Q: The target is a DUF5615 domain-containing protein from the Microgenomates group: MSLSTQRSKFLLDENVRVELANFLKSKNFDIKLAPKSVSDSTLALISKKEKRIFVTNDEDFVDCDRDTIFSLVWLRVPQNDAELLIKSFNKLLEEFSDFSGNFVVLEPNTWESSPLAE

The starting antibody Fv, numbered sequentially along each chain, is: VH: QVQLVQSGAEVKKPGSSVKVSCKSSGGSLNKYSISWVRQAPGQGLDWMGGIIPKRGKTAYAQKFQGRVTISADIFSNTAYMELNSLTSEDTAVYFCAREPYGPSNLDNIVWGQGTTVTVSS VL: QSALTQPPAVSGTPGQRVTISCSGSDSNIGRGSVNWYQQFPGTAPKLLIYSSDMRSSVVPDRFSGSKSGTSASLAISGLQSEDEAEYYCAARRIILNTWVFGGGTQLTVL

In silico complex, binder last:
Amino acid sequence: MSLSTQRSKFLLDENVRVELANFLKSKNFDIKLAPKSVSDSTLALISKKEKRIFVTNDEDFVDCDRDTIFSLVWLRVPQNDAELLIKSFNKLLEEFSDFSGNFVVLEPNTWESSPLAE
Amino acid sequence: QVQLVQSGAEVKKPGSSVKVSCKSSGGSLNKYSISWVRQAPGQGLDWMGGIIPKRGKTAYAQKFQGRVTISADIFSNTAYMELNSLTSEDTAVYFCAREPYGPSNLDNIVWGQGTTVTVSS
Amino acid sequence: QSALTQPPAVSGTPGQRVTISCSGSDSNIGRGSVNWYQQFPGTAPKLLIYSSDMRSSVVPDRFSGSKSGTSASLAISGLQSEDEAEYYCAARRIILNTWVFGGGTQLTVL
């Protein structure tokens, strides 16, 4: 059996803080910025097809099912506090790695996960 | 200023039902989660259930499953809680509470004034 | 029985620091976040702490919250007579859209 050592790949929504993108790049993650002016369904398809964890502030994605999106991190962190966002996201990365097929809610200094609906 | 205004006090007989309303001023309910919490005289807070109106998602505490129905009308910006098969143990103050569902203003949790329901023969 | 355990009562004198504990399980505090509420008789609860350690914007900085494992704590420093109230912890599971409340703690200021 071959061992998988793939690092997580991310798709960052248009309005996600650039500081988070830079932080993830500094940790050697594969980061893709969401194309401008594309539909929510297109973003979900990119996530699914390219096996990228979609990171967004937008609550409209929380009902996506496992067949629609690869993985979701829903940011519920004050949008004007990049330092808190990075601290909270770093805590998530240190404590959780099972993103595939899962939905994560990130809040200040804490996170919660659940399987995406089927 | 955002307020949750609940319907008035009710006196009910055992075996009947009650439906309490909770009207939100300021902002669409589509941006919030609504919970119903009751408090019997001299007792603590007892979560009954909640709804995410945008998604139609409800959740109920096991204690109330099968007796409570929580709903929301986005058009009138009003949430409802209906409790059936009332007994004297259902005598309590019933609160609604509104919590942001999206990422903004996470501390903007608003409680209604409470609705006293008295169940007596 | 409440799924979250709080002491029924705590007391202190003005200026003292007091703490109120809240013990739960992996399925509530462990996987979720904790809010703290203050309630005066005859009124609706008031949010003090959200997301386990974040203070609500109108709440004095002498109130603080923390979470470790399956337990949470509310600390009140510089205790004042107006702090006499009932205090509730509540565990929030955002994804499940559920709350669980503790049994409440009556704080008496002597």
């Amino acid at each position: 059996m071959s061992l998988s050592t793939q690092r997580s790949k991310f798709l960052l929504d248009e309005n996600v803080r650039v500081e988070l993108a830079n932080f993830l790049k500094s940790k050697n993650f594969d980061i893709k910025l969401a194309p401008k002016s594309v539909s929510d369904s297109t973003l979900a398809l990119i996530s699914k097809k390219e096996k990228r964890i979609f990171v967004t502030n937008d609550e409209d994605f929380v009902d996506c099912d496992r067949d629609t999106i690869f993985s979701l991190v829903w940011l519920r962190v004050p949008q004007n506090d990049a330092e808190l966002l990075i601290k909270s996201f770093n805590k998530l990365l240190e404590e959780f790695s099972d993103f595939s097929g899962n939905f994560v809610v990130l809040e200040p200094n804490t996170w919660e996960s659940s399987p995406l609906a089927e | 200023q955002v307020q949750l205004v609940q319907s008035g006090a009710e006196v009910k007989k055992p075996g009947s039902s009650v439906k309490v309303s909770c009207k939100s001023s300021g902002g669409s309910l589509n941006k919030y989660s609504i919970s119903w919490v009751r408090q019997a005289p001299g007792q603590g807070l007892d979560w009954m259930g909640g709804i995410i109106p945008k998604r139609g998602k409800t959740a109920y505490a096991q204690k109330f499953q099968g007796r409570v129905t929580i709903s929301a009308d986005i058009f009138s910006n009003t949430a409802y809680m209906e409790l059936n098969s009332l007994t004297s143990e259902d005598t309590a103050v019933y609160f609604c509470a509104r919590e942001p569902y999206g990422p903004s203003n996470l501390d903007n949790i608003v409680w209604g004034q409470g609705t006293t329901v008295t169940v007596s023969s | 029985q409440s799924a979250l355990t709080q002491p029924p009562a705590v007391s202190g004198t003005p200026g003292q620091r007091v703490t109120i504990s809240c013990s739960g399980s992996d399925s509530n505090i462990g996987r979720g976040s904790v809010n703290w509420y203050q309630q005066f008789p005859g009124t609706a609860p008031k949010l003090l702490i959200y997301s386990s350690d974040m203070r609500s914007s109108v709440v004095p900085d002498r109130f603080s919250g923390s979470k470790s494992g399956t337990s949470a704590s509310l600390a009140i420093s510089g205790l004042q007579s107006e702090d006499e109230a009932e205090y509730y912890c509540a565990a929030r599971r955002i994804i499940l859209n559920t709350w669980v409340f503790g049994g409440g703690t009556q704080l008496t200021v002597l």

A: All structures and binding effects here are computed and would need experiments to confirm them.

Q: What do heavy-chain P103S and light-chain I94N do in the first round?

A: Computed binding goes down sharply. In CDR-H3, proline rests against the target's N57 and R76, while serine only grazes R76. In CDR-L3, asparagine trades isoleucine's packing on the target's R76 and V105 for a hydrogen bond to E107. Lost nonpolar contact at either site could be responsible.

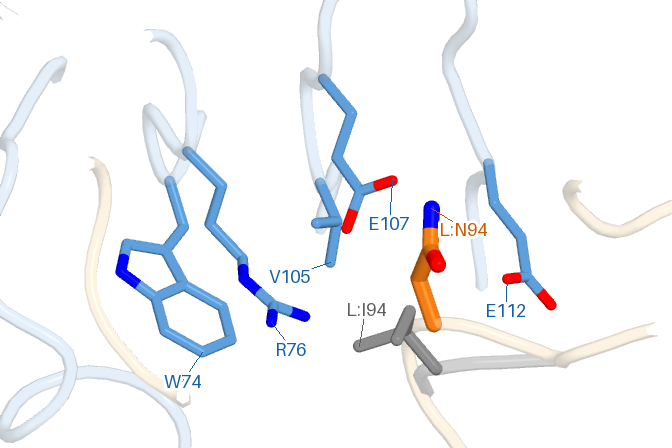
Light-chain I94N near the target's R76, V105 and E107, with the old side chain gray, the new one orange and target residues blue. Each close-up shows one of several predicted models, with close polar atoms joined by dashes; the description keeps to bonds found in a majority of the models.

Q: What about light-chain R93N?

A: Predicted affinity decreases. This CDR-L3 arginine lies against the target's E112 and forms a salt bridge with it. The shorter, neutral asparagine hardly reaches E112, which probably explains the drop.

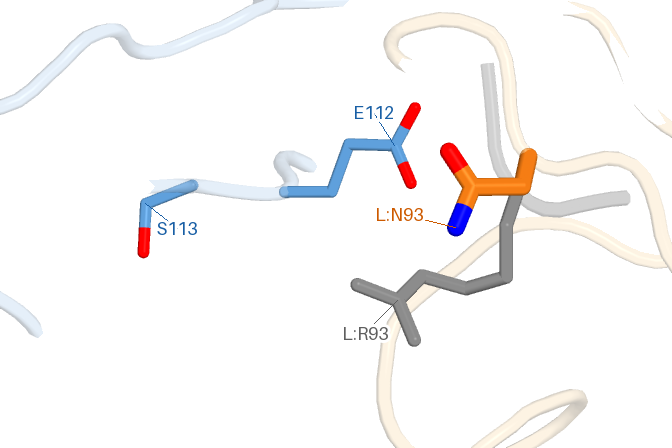
Light-chain R93N beside the target's E112 and S113.

Q: And light-chain R31K, in CDR-L1?

A: It is predicted to boost binding and becomes the baseline. Both side chains merely brush the target's W111 and E112, so direct contacts don't explain the gain. It may be indirect: light-chain R92 gains a salt bridge to the target's E107, though it also nears the like-charged R76.

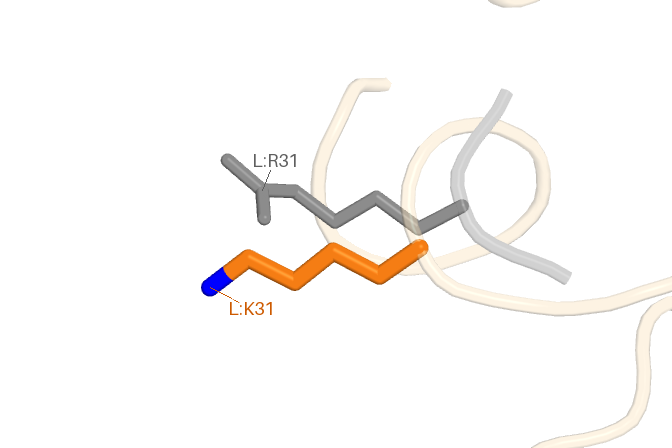
Light-chain R31K, with no target residue close enough to draw.

Q: How do heavy-chain R55Y and Y101L fare with light-chain I95V?

A: Computed binding goes down. In CDR-H2, tyrosine gives up arginine's salt bridge to the target's D63, though it hydrogen-bonds to the E59 backbone. Heavy-chain K54 also loses its bridge to E59. Leucine preserves the contacts at 101, while valine at 95 drops a backbone hydrogen bond to the target's E112. The lost polar links may add up.

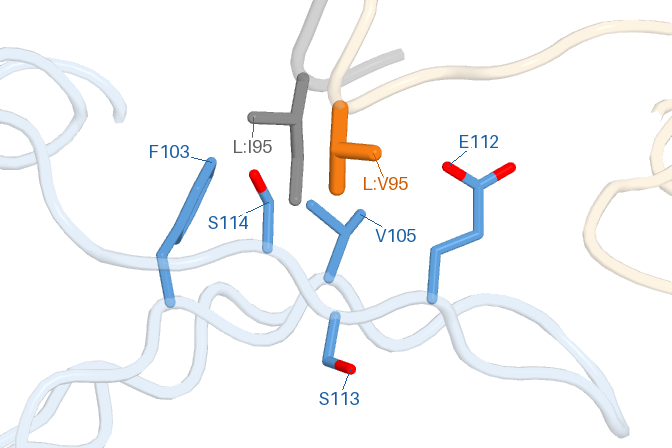
Light-chain I95V among the target's F103, V105 and E112 to S114.

Q: Suppose heavy-chain R55I comes with light-chain S52N and I94D?

A: Predicted affinity decreases greatly, and the modelled pose is too uncertain to read new contacts from. Isoleucine cannot reproduce arginine's salt bridge to the target's D63, and aspartate puts charge where I94 meets the target's nonpolar V105. Either could hurt. Light-chain S52 has no stable contact to lose.

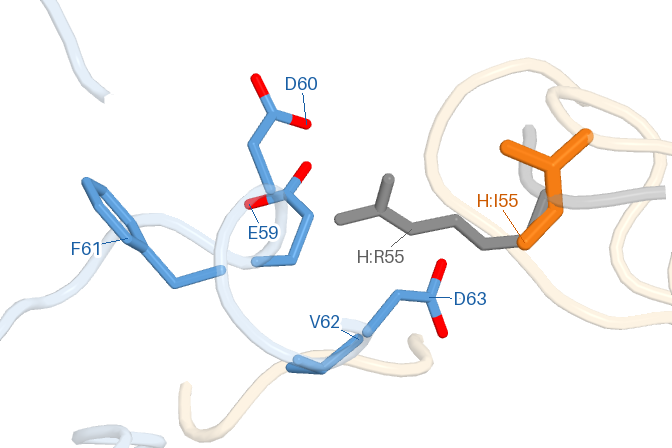
Heavy-chain R55I, laid onto the earlier design's pose, near the target's E59 to D63.

Q: What happens with heavy-chain Y101F plus light-chain K31R and R93S?

A: Computed binding goes up, and all three mutations carry forward. Phenylalanine keeps tyrosine's contacts with the target's E59, W74 and R76 and adds V62, suggesting the hydroxyl is dispensable. The restored light-chain R31 takes over the salt bridge to the target's E112, while serine at 93 hydrogen-bonds to it. That handover may be why losing R93 is tolerated here, though no mutation can be credited alone.

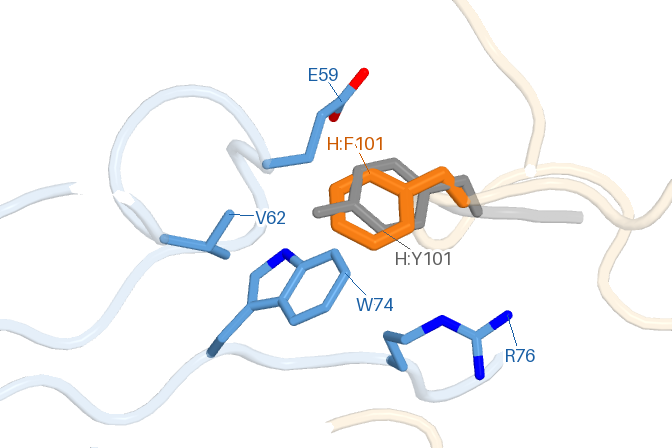
Heavy-chain Y101F with the target's E59, V62, W74 and R76.

Q: What follows from light-chain G32S and I95H?

A: The pair is predicted to diminish binding. Position 32, in CDR-L1, only skims the target either way. Histidine hydrogen-bonds to the target's S114 and V62 backbone, but loses much of isoleucine's packing, including on V105. Polar bonds seem a poor substitute on this partly hydrophobic strand surface.

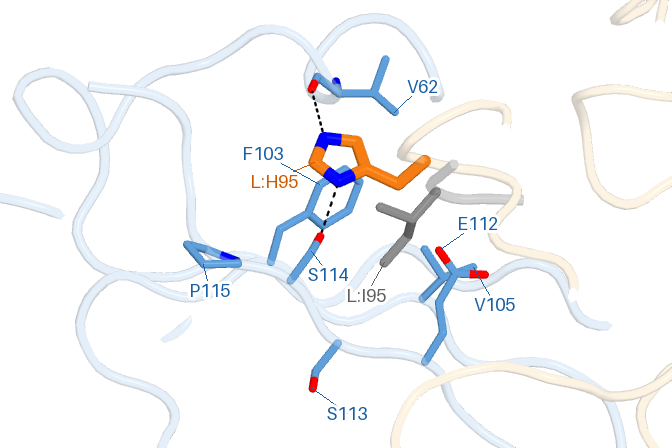
Light-chain I95H near the target's V62, F103, V105 and S114.

Q: Does heavy-chain S104T matter?

A: Predicted affinity is essentially unchanged, so the baseline stays. Serine and threonine both sit at the fringe of the target's Q79, leaving the extra methyl little to do.

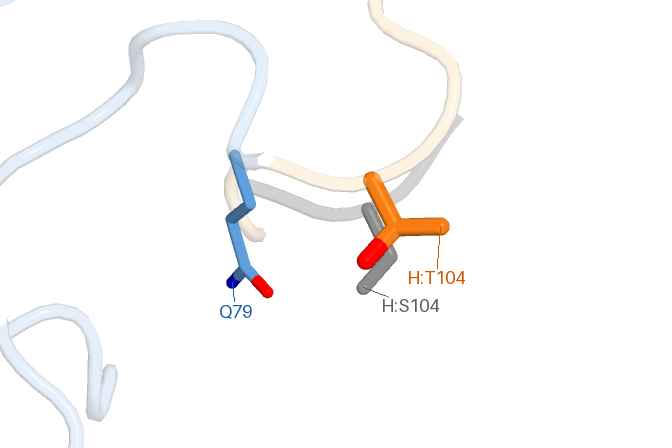
Heavy-chain S104T beside the target's Q79.

Q: And light-chain I94M?

A: Computed binding holds about level, and isoleucine stays. Methionine exchanges packing on the target's V105 for W74, keeping the R76 contact and the backbone hydrogen bond to E112. Another nonpolar shape apparently serves as well.

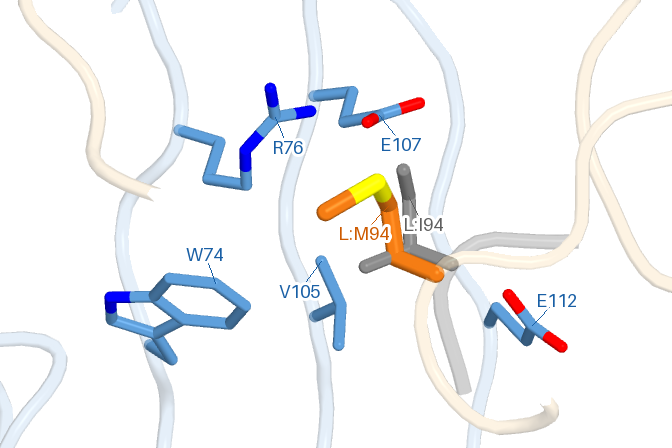
Light-chain I94M near the target's W74, R76, V105 and E112.

Q: How does a round with light-chain S52N and D53S, both in CDR-L2, turn out?

A: Predicted affinity increases, making this the baseline. Asparagine at 52 just brushes the target's T110, and serine at 53 loses aspartate's hydrogen bond to N109. Elsewhere, heavy-chain P103 gains packing on the target's Q79. These contacts explain little, though shedding a negative charge might help near the target's acidic E107 and E112.

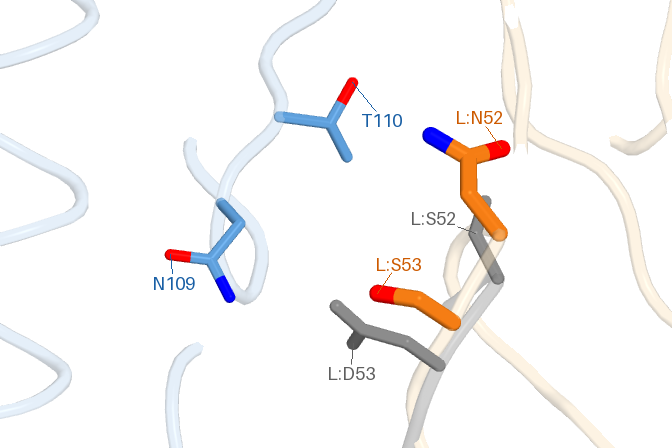
Light-chain S52N and D53S beside the target's N109 and T110.

Q: What does light-chain I94P do?

A: Computed binding goes down steeply. Proline still touches the target's V105 but loses W74 and R76, and the backbone hydrogen bond to E112 disappears, consistent with proline's lack of an amide hydrogen. Heavy-chain F101 also loses its backbone bond to the target's R76, so the disturbance seems to spread.

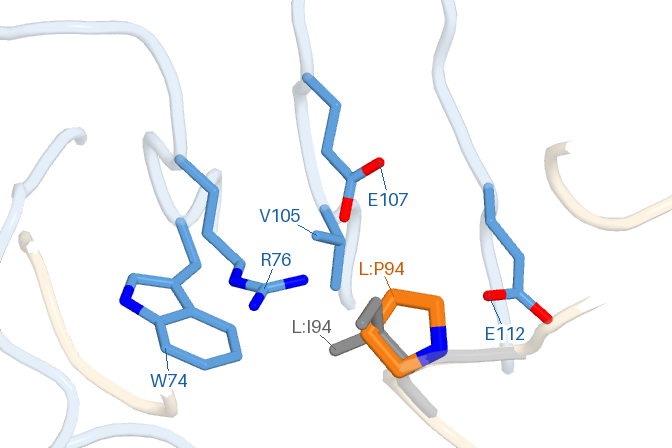
Light-chain I94P near the target's W74, R76, V105 and E112.

Q: What about heavy-chain E99D with light-chain S93R?

A: Together they are predicted to diminish binding greatly. Glutamate in CDR-H3 forms a salt bridge with the target's R76, which the shorter aspartate fails to keep. Arginine at 93 regains its bridge to the target's E112, but light-chain R31 loses its own. With that bridge merely swapped, losing the R76 link is the likelier cause.

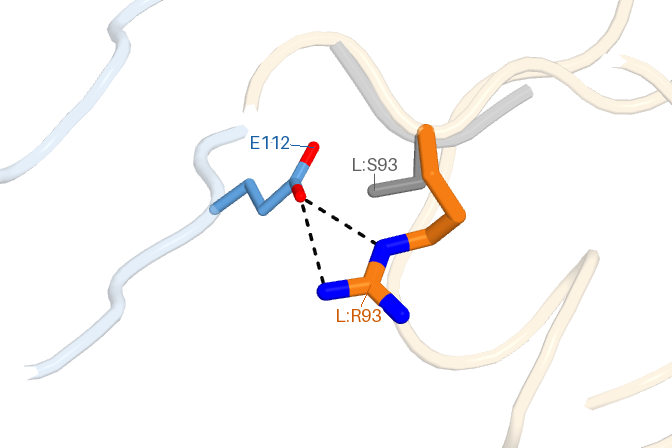
Light-chain S93R beside the target's E112.

Q: And heavy-chain K54R and G102E with light-chain R31N?

A: There is a large decrease in predicted affinity. Arginine at 54 keeps lysine's salt bridges to the target's E59 and D60. Glutamate finds no stable partner where glycine skims the target's W74 and R76, and asparagine at 31 loses the E112 bridge. The unpaired charge and lost bridge are both plausible causes.

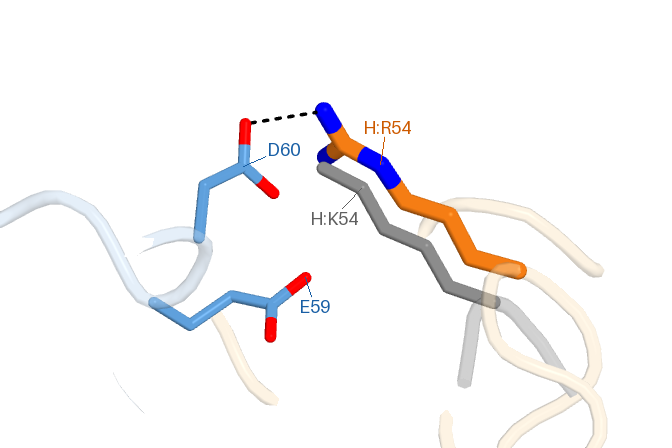
Heavy-chain K54R with the target's E59 and D60.

Q: How does heavy-chain G102S do alongside light-chain R31K and I95L?

A: Computed binding goes down. Serine adds a hydrogen bond to the target's E59, but lysine loses arginine's bridge to E112, and leucine loses isoleucine's S114 contact and backbone bond to E112. Heavy-chain E99 also loses its bridge to the target's R76. R31K helps with R93 present, so its effect may depend on its neighbours.

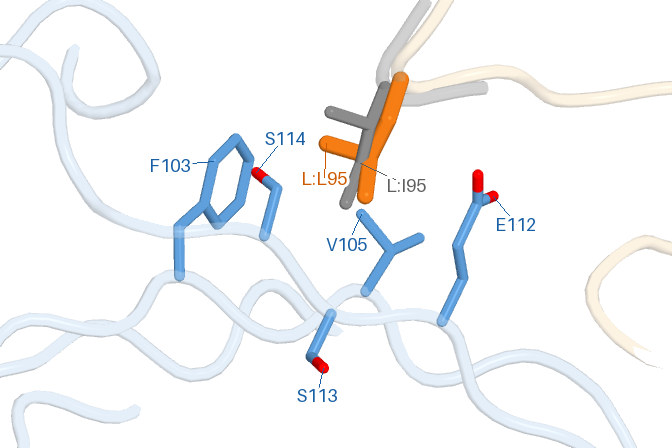
Light-chain I95L among the target's F103, V105 and E112 to S114.

Q: What about light-chain I94V?

A: Predicted affinity stays about the same, so the baseline stands. Valine preserves the packing on the target's W74, R76 and V105 and the backbone bond to E112, suggesting isoleucine's extra carbon adds little.

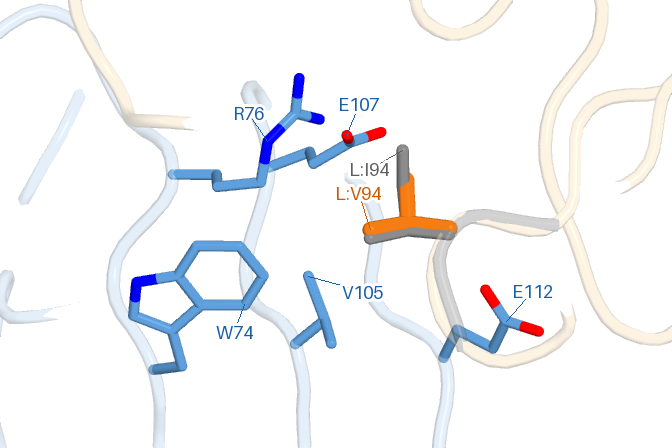
Light-chain I94V near the target's W74, R76, V105 and E112.

Q: Which design comes out best overall?

A: The one carrying heavy-chain Y101F and light-chain S52N, D53S and R93S. Its modelled interface is confident, and its predicted affinity increases greatly over the start: VH: QVQLVQSGAEVKKPGSSVKVSCKSSGGSLNKYSISWVRQAPGQGLDWMGGIIPKRGKTAYAQKFQGRVTISADIFSNTAYMELNSLTSEDTAVYFCAREPFGPSNLDNIVWGQGTTVTVSS VL: QSALTQPPAVSGTPGQRVTISCSGSDSNIGRGSVNWYQQFPGTAPKLLIYSNSMRSSVVPDRFSGSKSGTSASLAISGLQSEDEAEYYCAARSIILNTWVFGGGTQLTVL

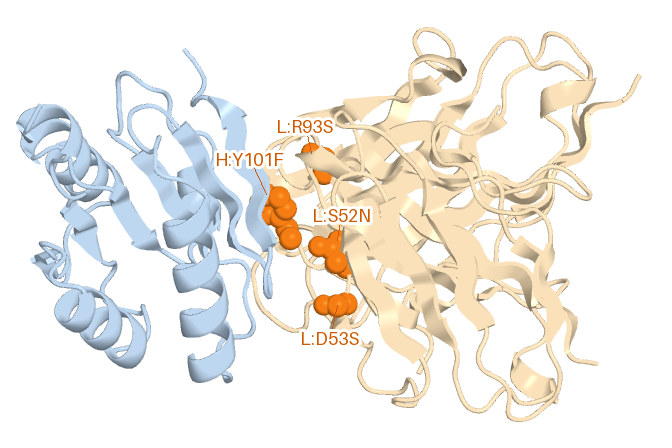
The final complex, with the target pale blue, the binder pale orange and side chains that differ from the start as orange spheres.

Q: What does this target want from a binder?

A: The predictions favor surrounding the target's R76 with CDR-H3: a glutamate at heavy-chain 99 long enough to reach it, backbone hydrogen bonds from P100 and F101, and nonpolar packing from P103 and L106. Heavy-chain F101 also covers the target's W74. Positive side chains at heavy-chain 54 and 55 suit the target's acidic E59, D60 and D63.

Along the target's strands, they favor nonpolar residues at light-chain 94 and 95 that keep backbone hydrogen bonds to E112. Isoleucine, valine and methionine all fit at 94, while every design replacing I95 fares worse, though always with other mutations present. The target's E112 also appears to want a positive partner, best supplied here by light-chain R31 with serine at 93.

They disfavor proline at light-chain 94. With less certainty, because the mutations come in groups, they also disfavor polar residues there, shortening heavy-chain E99, and replacing heavy-chain R55, G102 or P103.